# A nanobody against dicarbonyl and L-xylulose reductase

Target, dicarbonyl and L-xylulose reductase: MWSCWSGVQRAIEMIRGLEHLSYKERPRIGRAVAVALCKAGARVTALSRTAADLESLVRECPGIEPLCLDLADWDATEAAVGAAGPFELLVNNAAVAMLQPFLQVTREAVKRSFDVNFRAVLHVSQIVARQMIAQGLPGAIVNVSSQASQRALRDHAVYCSTKSALDMLSKVMAMELGPHKIRVNTVNPTVVMTDMGRINWSDPQKSAAMINRIPLGKFAEVDDVVNSILFLLSDKSAMTTGSSLMVDGGFLVS

Starting nanobody, numbered sequentially rather than by an antibody scheme: QVQLVETGGGLVQTGGSLRLSCKASGRTSDIYIMGWFRQAPGKERDFVAKIGVRNGRTTYADSVKGRFTISRDNASNMVYLLMNNLKPEDTAVYYCAALDWRFVTLSGPGEFTYWGQGTQVTVSS

A model of the two together, with the target as the first chain:
Amino acid sequence: MWSCWSGVQRAIEMIRGLEHLSYKERPRIGRAVAVALCKAGARVTALSRTAADLESLVRECPGIEPLCLDLADWDATEAAVGAAGPFELLVNNAAVAMLQPFLQVTREAVKRSFDVNFRAVLHVSQIVARQMIAQGLPGAIVNVSSQASQRALRDHAVYCSTKSALDMLSKVMAMELGPHKIRVNTVNPTVVMTDMGRINWSDPQKSAAMINRIPLGKFAEVDDVVNSILFLLSDKSAMTTGSSLMVDGGFLVS
Amino acid sequence: QVQLVETGGGLVQTGGSLRLSCKASGRTSDIYIMGWFRQAPGKERDFVAKIGVRNGRTTYADSVKGRFTISRDNASNMVYLLMNNLKPEDTAVYYCAALDWRFVTLSGPGEFTYWGQGTQVTVSS
Repeated sequence: MWSCWSGVQRAIEMIRGLEHLSYKERPRIGRAVAVALCKAGARVTALSRTAADLESLVRECPGIEPLCLDLADWDATEAAVGAAGPFELLVNNAAVAMLQPFLQVTREAVKRSFDVNFRAVLHVSQIVARQMIAQGLPGAIVNVSSQASQRALRDHAVYCSTKSALDMLSKVMAMELGPHKIRVNTVNPTVVMTDMGRINWSDPQKSAAMINRIPLGKFAEVDDVVNSILFLLSDKSAMTTGSSLMVDGGFLVS
Repeated sequence: QVQLVETGGGLVQTGGSLRLSCKASGRTSDIYIMGWFRQAPGKERDFVAKIGVRNGRTTYADSVKGRFTISRDNASNMVYLLMNNLKPEDTAVYYCAALDWRFVTLSGPGEFTYWGQGTQVTVSS
């Protein structure tokens, strides 16, 4: 158990509920992060649109404080996150992936994807960064991005664009917030073996073709992503800011 | 829209003590730091002490360390400054100030957002 999280430091994580309709793996990673932070001694506030998901999370780890909120509501977000603060740690793990062939990308998909994957992250980060600066204490922000921020994927025109924008936003945040001892990094995972990932990759030939392209020879597990997030939030990464940490077994370089 | 009202100022002898109080009213949920500043005639406004709303962390100007104590009653939105072993150079108008997190900039917490009208403290020899 890390001493920097022994119930003194306050963390907030954005955890998506039903708004992850196209990518169900993200809620499982977000849940695992919240539980891991709680068990490591942080006071965790979990933010989700879905009250049932928050209730389930609190049953698993009773120390977690739920915050039921729709991030699309700018004024409500500002009021609620402001009142729940201040925080020293922020994990932005909310995302949607509305997959459409390029010529069939809809106005709704563009608006929704940027509102969730970029605008909400920017807005919550502004709120929490101001809280950190007001307190005058060191802080850390991890934005959960994707290898798709650096790799074109068929039908992912909007998703890839939002994740590329998130990576660049994170670099600007690191540059501007560094003088206040606030570090900002991304974690860029690829395929993660959640329950849905195991179903999606159950075909032995499809699975083998993908694994053959991964230098470490296996898909990532949820804990591989969680451990990287905890490292980037911790004092063990005190000189790491403005970085994007690939958690893909080397897939992107192959 | 936060209003700050100071009380407790007055005349005191060298070596004496006073306790200043500041009541915050209005929309105080966004106030993260409260503190005290002072201004002697013809001089710039100087920092005295501040306290974090939620974490209780205190910071003092070097000139008052060991003599002044800042504290807060979260239930009442009150901040206190206990001033012991007062000296003539402590004579000033004392202002309560509050920092709203929404107006913090990249220059830091810097300028406090809300200010009281001040209360006079006079330390006679």

All structures and binding effects described here were computed, and none was measured.

## Trial 1. Ile33Val

Ile33Val left predicted binding essentially unchanged, and the starting design remained the running best. In the binder's CDR1, Ile33 had rested against target Ala134. Valine, shorter by one carbon, only grazed Ala134 and Gln135, suggesting that the extra carbon contributed little in this setting.

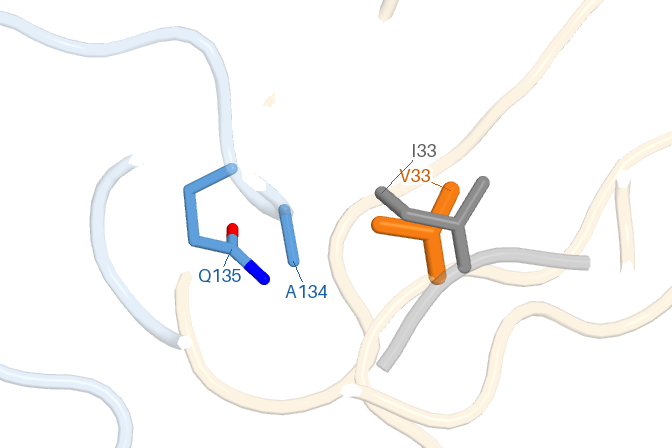
Ile33Val beside target Ala134 and Gln135, with the old side chain in gray, the new one in orange and target residues in blue. Dashes in these pictures mark polar contacts in a single prediction; only those that persist from model to model count as bonds in the text.

## Trial 2. Tyr32Ala

Tyr32Ala reduced predicted binding and was not kept. Tyr32 of CDR1 had lain against target Gly85, Pro86 and Gln131, forming hydrogen bonds with Gln131 and the backbone of Gly82. The alanine variant could not be placed reliably on the target. A methyl group was probably too small to cover this surface, although the change removed bulk and hydrogen bonding together.

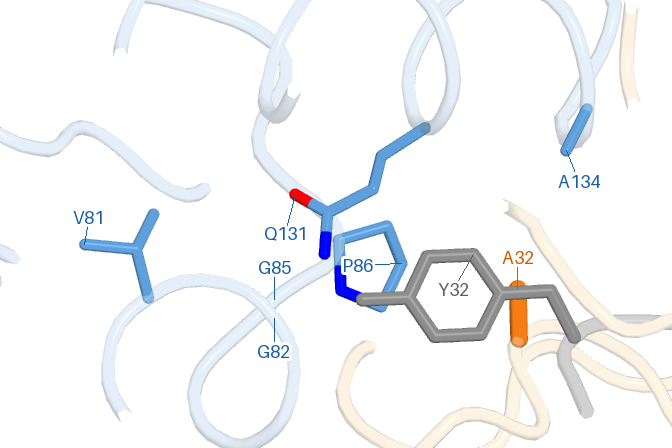
Tyr32Ala with target Gly82, Gly85, Pro86 and Gln131.

## Trial 3. Arg57His + Gly108Ser + Pro109Arg

Arg57His + Gly108Ser + Pro109Arg was strongly disfavored by the calculation and was dropped. Arg57 of CDR2 had leaned on target Leu137. In CDR3, Gly108 had brushed target Ile133 and His180, and Pro109 had brushed Ile133. No dependable binding geometry emerged for the variant. Replacing glycine and proline can reshape a loop, but the loss could not be assigned to any one change.

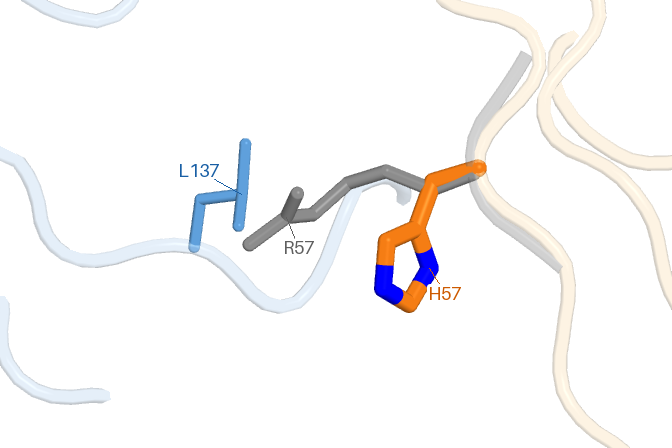
Arg57His near target Leu137, with the variant overlaid on the earlier design's pose.

## Trial 4. Ile33Tyr

With Ile33Tyr, predicted binding fell sharply, so isoleucine stayed. The variant had no well-defined position on the target. Since valine had been tolerated, a plausible reading was that the space beside target Ala134 suited a compact side chain and could not readily take an aromatic ring.

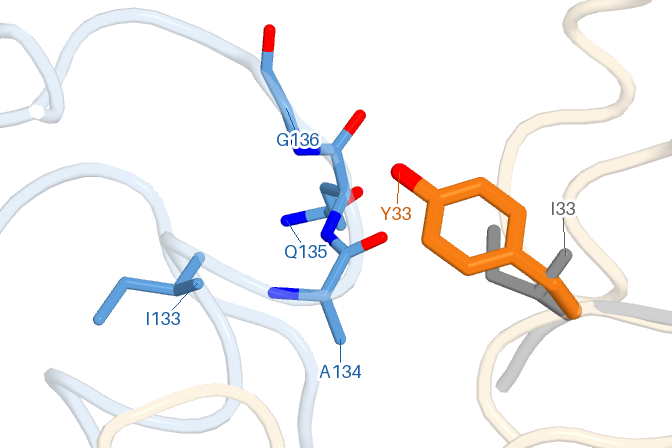
Ile33Tyr near target Ile133, Ala134 and Gln135, superimposed on the earlier design's pose.

## Trial 5. Tyr32Ser + Arg102Tyr + Ser107Gly

Tyr32Ser + Arg102Tyr + Ser107Gly greatly reduced predicted binding and was set aside. The CDR3 residues had been peripheral, Arg102 skimming target Glu78 and Arg130, and Ser107 skimming His180. Tyr32 had been much more involved, with its ring against target Pro86 and Gln131. The modelled complex became uncertain, as it had with alanine at position 32, although the CDR3 changes may also have contributed.

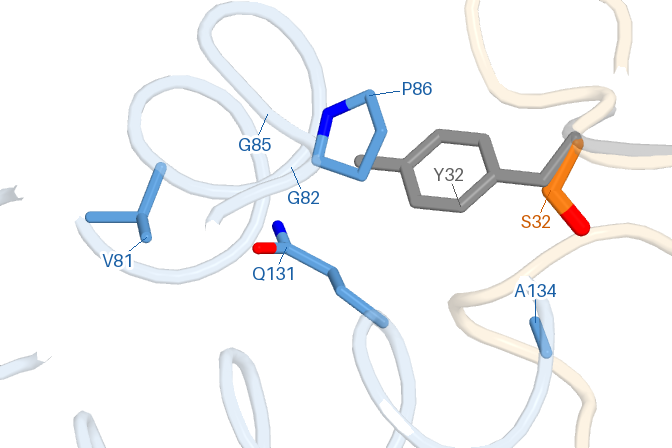
Tyr32Ser with target Gly82, Pro86 and Gln131, placed on the earlier design's pose.

## Trial 6. Tyr32Leu + Arg57His + Leu99Ile

Tyr32Leu + Arg57His + Leu99Ile greatly improved predicted binding, and the variant became the running best. Leu32 gave up the tyrosine's hydrogen bonds and its contact with target Gly85, but still lay against Pro86 and Gln131. His57 touched target Leu137 more lightly than arginine had, and Ile99 in CDR3 likewise loosened its contact with Ala134. Elsewhere, binder Trp101 gained contact with Gln131, while binder Val104 lost its backbone hydrogen bond to Arg130.

The gain thus came despite the loss of polar contacts. Leucine may have supplied enough nonpolar bulk while letting its neighbors settle better, but this trial could not divide the credit among the three changes.

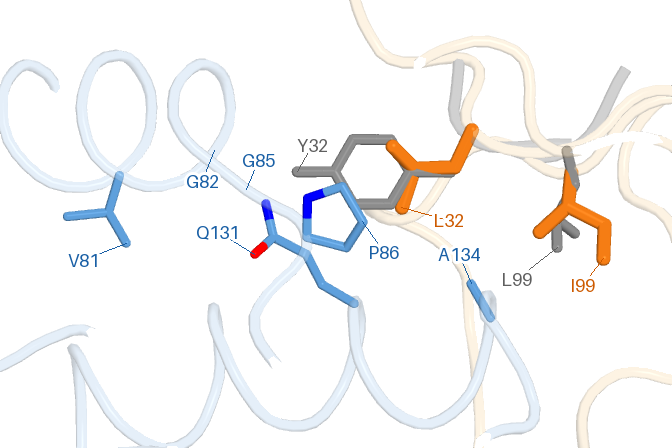
Tyr32Leu and Leu99Ile with target Gly82, Pro86, Gln131 and Ala134.

## Trial 7. Ile33Val

Ile33Val was favored by the calculation this time and was carried forward. Both side chains made only glancing contact with target Ala134 and Gln135, but binder His57 now settled against target Leu137. The smaller residue may have permitted a subtle adjustment of the neighboring loops. A change that had been neutral in the starting design therefore helped in a new background.

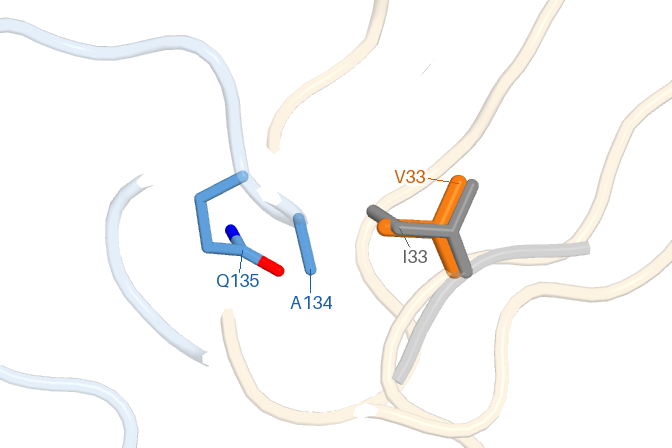
Ile33Val next to target Ala134 and Gln135.

## Trial 8. Ile99Ala

Ile99Ala caused a large drop in predicted binding and was discarded. Ile99 had only brushed target Ala134, yet the alanine variant found no reliable placement. So light a contact did not explain the loss. A bulky aliphatic residue here, whether leucine or isoleucine, may have supported the shape of the binder's own loops.

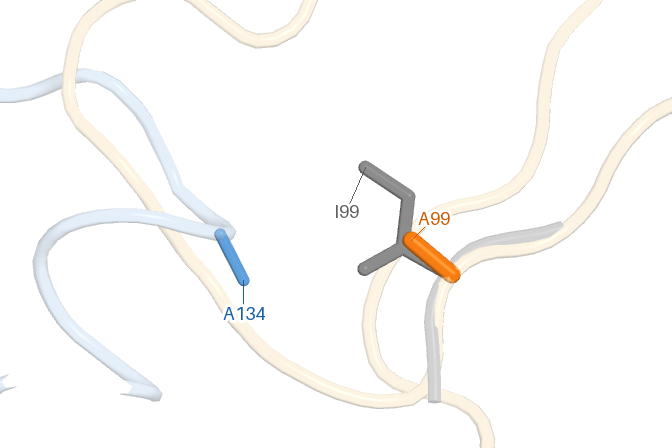
Ile99Ala beside target Ala134, overlaid on the earlier design's pose.

## Trial 9. Trp101Asn

The calculation strongly disfavored Trp101Asn, and tryptophan was retained. This CDR3 residue had bridged two helical stretches of the target, touching Glu78 and Gly82 on one and Ile127, Arg130 and Gln131 on the other. With asparagine, the arrangement of the complex was uncertain. A broad indole ring can cover both nonpolar residues and the carbon chains of polar ones, which a small amide probably could not do.

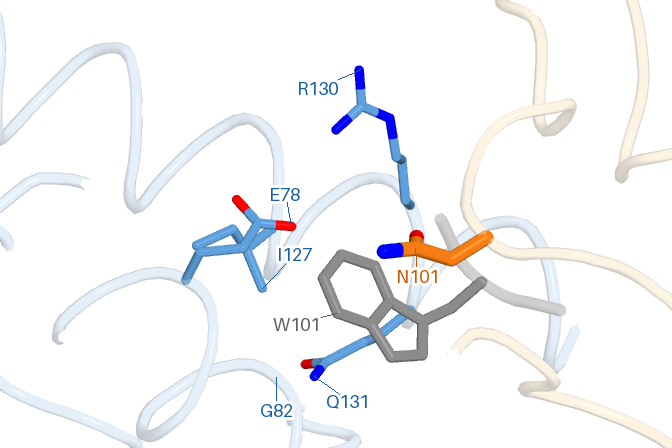
Trp101Asn with target Glu78, Gly82, Ile127, Arg130 and Gln131.

## Trial 10. Val33Phe

Predicted binding was much reduced by Val33Phe, which was not adopted. Phenylalanine pressed more closely on target Ala134 and Gln135 than valine had. Binder Lys50 gained a hydrogen bond to the Ala134 backbone, Pro109 met Ala134, and Val104 recovered its backbone bond to Arg130.

However, binder Arg54 in CDR2 lost both its hydrogen bond to the target's Gly85 backbone and its contact with Pro86, and Trp101 left Gln131. The ring appeared to make local contacts at the expense of more valuable ones, consistent with the earlier result for tyrosine.

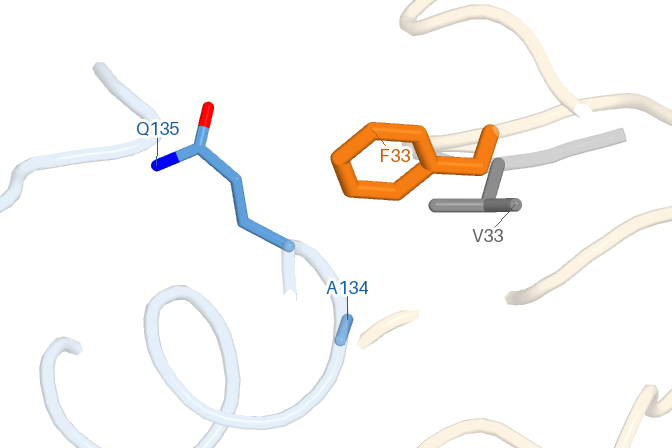
Val33Phe beside target Ala134 and Gln135.

## Trial 11. Leu32Ile

Leu32Ile was disfavored by the calculation, so leucine remained. Isoleucine preserved the contacts with target Pro86 and Gln131 and also reached Ala134, while Val104 regained its backbone bond to Arg130. Binder Arg54, though, traded a hydrogen bond to the Gly82 backbone for one to Ala84, left Ala83, and approached target Arg10. Branching nearer the backbone may have shifted the fit enough to bring these positive charges together.

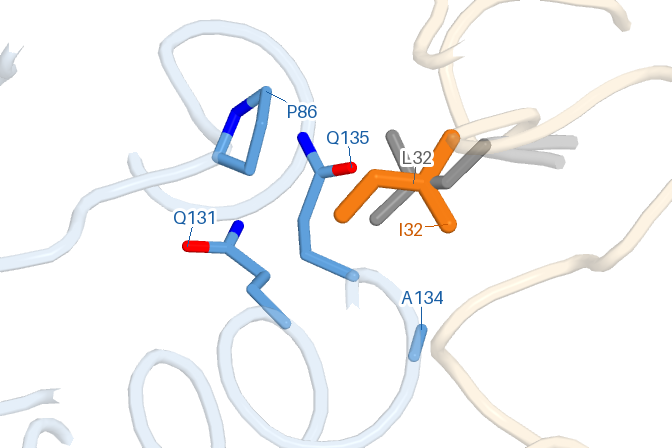
Leu32Ile with target Pro86, Gln131, Ala134 and Gln135.

## Trial 12. Asn55Gly

Asn55Gly lowered predicted binding substantially and was not retained. Asn55 of CDR2 had formed a hydrogen bond with target Gln135, whereas glycine made no lasting contact. Neighboring Arg54 also switched a hydrogen bond from the target's Gly82 backbone to that of Ala83, no longer nestling against that residue. Amides can pair well, and the asparagine probably both engaged Gln135 and steadied the loop.

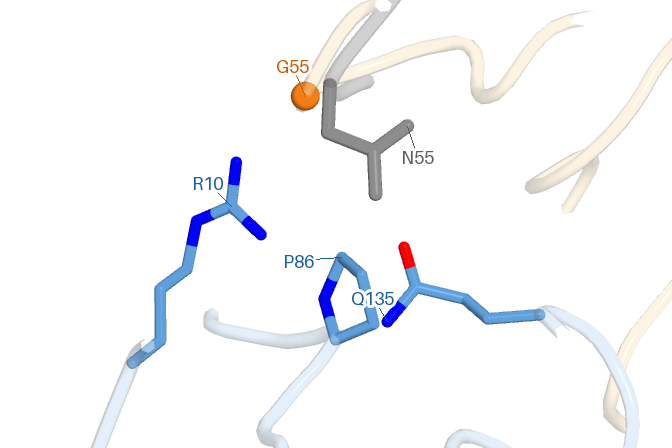
Asn55Gly with target Arg10, Pro86 and Gln135.

## Trial 13. Gly52His + Arg54Ser + Ser107Thr

For Gly52His + Arg54Ser + Ser107Thr, predicted binding was greatly reduced, and the running best stood. Gly52 of CDR2 had grazed target Gln135, and Ser107 had grazed His180. Arg54 had hydrogen-bonded to the backbone of target Gly82 and Gly85 while lying against Ala83 and Pro86. The variant gave no trustworthy complex. Serine lacks arginine's reach toward backbone oxygens at a helix end, but crowding by His52 or an effect of Thr107 was also possible.

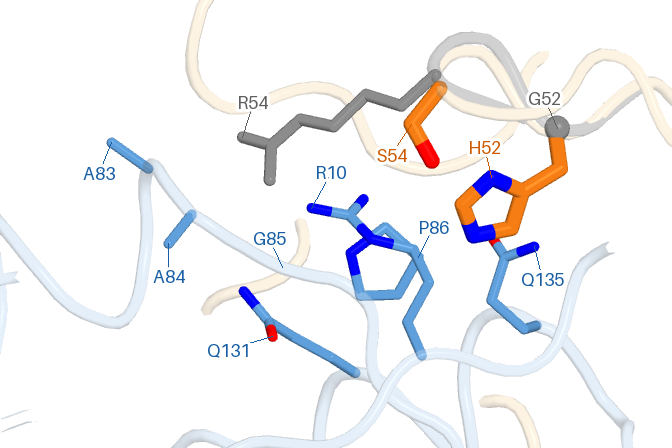
Arg54Ser and Gly52His near target Ala83, Gly85, Pro86 and Gln135, superimposed on the earlier design's pose.

## Trial 14. Leu32Tyr

Leu32Tyr, a return to the starting residue, was strongly disfavored by the calculation and was not kept. Tyrosine restored the hydrogen bonds to target Gln131 and the Gly82 backbone, and extended leucine's footprint to Gly85 and Ala134. Binder Pro109 also closed on target Ile133. Yet Arg54 lost its own bond to Gly82 and its contact with Ala83, and again lay near target Arg10.

Tyr32 and Arg54 may have competed for the Gly82 backbone. This single change showed that leucine mattered in the current design, and suggested that it had contributed to the gain in trial 6.

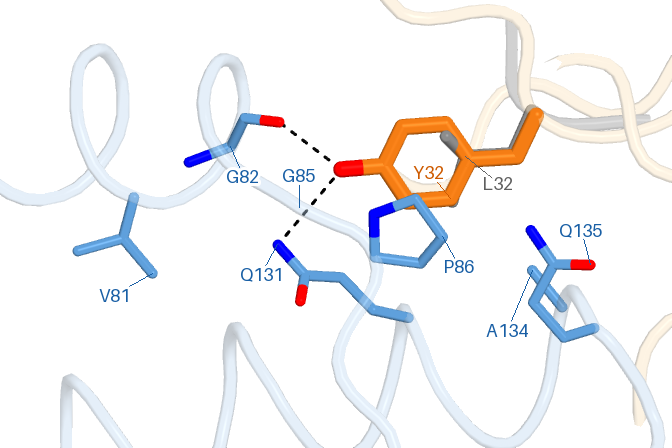
Leu32Tyr with target Gly82, Gly85, Pro86, Gln131 and Ala134.

## Trial 15. Glu111Asn

Glu111Asn improved predicted binding and was taken into the running best. Glu111 of CDR3 had made no persistent contact with the target, and asparagine merely brushed target Ile133. The contacts offered little explanation. Removing a negative charge near a nonpolar residue may have helped, as might a small change in the loop's shape.

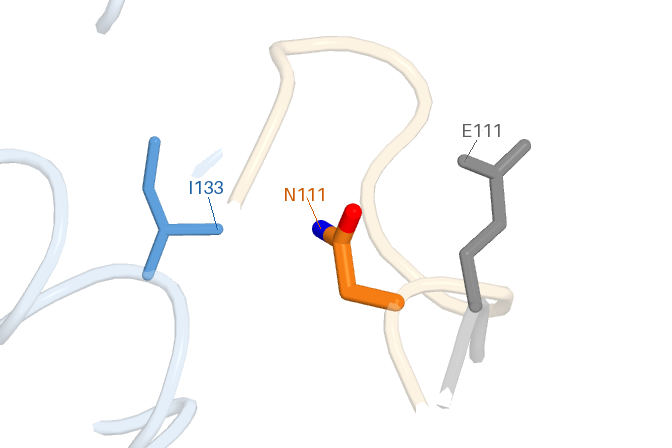
Glu111Asn near target Ile133.

## Trial 16. Gly52Lys + Trp101Arg + Arg102Met

Gly52Lys + Trp101Arg + Arg102Met led to a steep fall in predicted binding and was dropped. Gly52 and Arg102 had only skirted target Gln135 and Arg130, respectively, whereas Trp101 had spanned both helical stretches. The variant could not be positioned with any certainty. Exchanging the indole for a positive charge beside target Arg130 was a plausible cause, though the other changes were not tested separately.

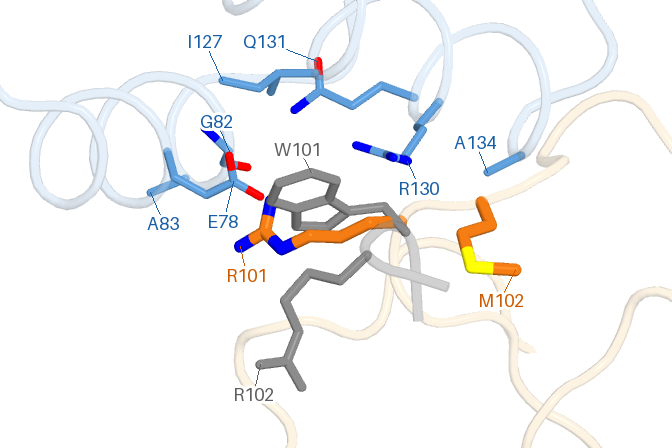
Trp101Arg and Arg102Met near target Glu78, Ile127, Arg130 and Gln131, placed on the earlier design's pose.

## Trial 17. Val33Pro + Val104Thr + Leu106Ile

The calculation strongly disfavored Val33Pro + Val104Thr + Leu106Ile, leaving the running best in place. Val33 had by now rested against target Gln135, and Val104 against Arg130, Ile133 and Ala134. Leu106 of CDR3 had lain on target Glu176, with its backbone hydrogen-bonded to His180. No reliable complex was obtained. Proline restricts the backbone, threonine brought a hydroxyl to a largely nonpolar patch, and isoleucine moved a branch point; any of these could have been responsible.

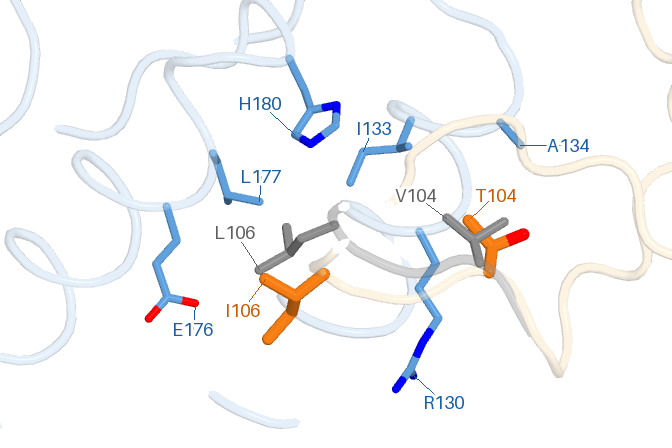
Leu106Ile and Val104Thr near target Arg130, Ile133, Ala134, Glu176 and His180, overlaid on the earlier design's pose.

## The resulting design

The best design overall carried Tyr32Leu + Ile33Val + Arg57His + Leu99Ile + Glu111Asn. Its predicted binding was greatly improved over the start, and its interface was modelled with confidence.

Final sequence: QVQLVETGGGLVQTGGSLRLSCKASGRTSDILVMGWFRQAPGKERDFVAKIGVRNGHTTYADSVKGRFTISRDNASNMVYLLMNNLKPEDTAVYYCAAIDWRFVTLSGPGNFTYWGQGTQVTVSS

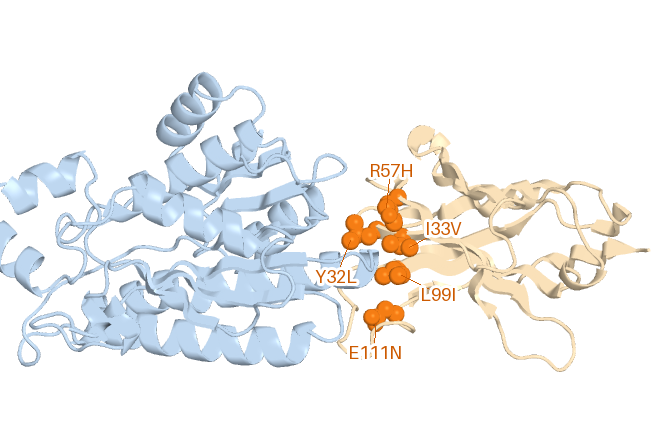
The whole final complex, with the target in pale blue, the binder in pale orange and the side chains that differ from the start as orange spheres.

## What the predictions favored

The predictions favored a broad aromatic side chain, Trp101, between the target helices bearing Gly82 and Arg130. They also favored leucine at binder position 32, against target Pro86 and Gln131, apparently because it covered that surface while leaving Arg54 free to bond with the backbone of Gly82 and Gly85. Binder position 55 called for a hydrogen-bonding partner for target Gln135, supplied by asparagine.

Around target Ala134 and Gln135, the preference was for compact valine at binder position 33 and aliphatic bulk at 99. Neutral asparagine was preferred to glutamate at 111. Binder Val104 on Arg130, Ile133 and Ala134, Leu106 on Glu176, and His57 on Leu137 completed the interface, although their side chains were never varied alone.

The predictions argued against aromatic rings at position 33, against tyrosine, isoleucine or very small residues at 32, and against trimming the side chains at 55, 99 or 101. Added contacts were generally a poor bargain when they came with a shift of Arg54 away from Gly82 or Gly85, or toward the like charge of target Arg10.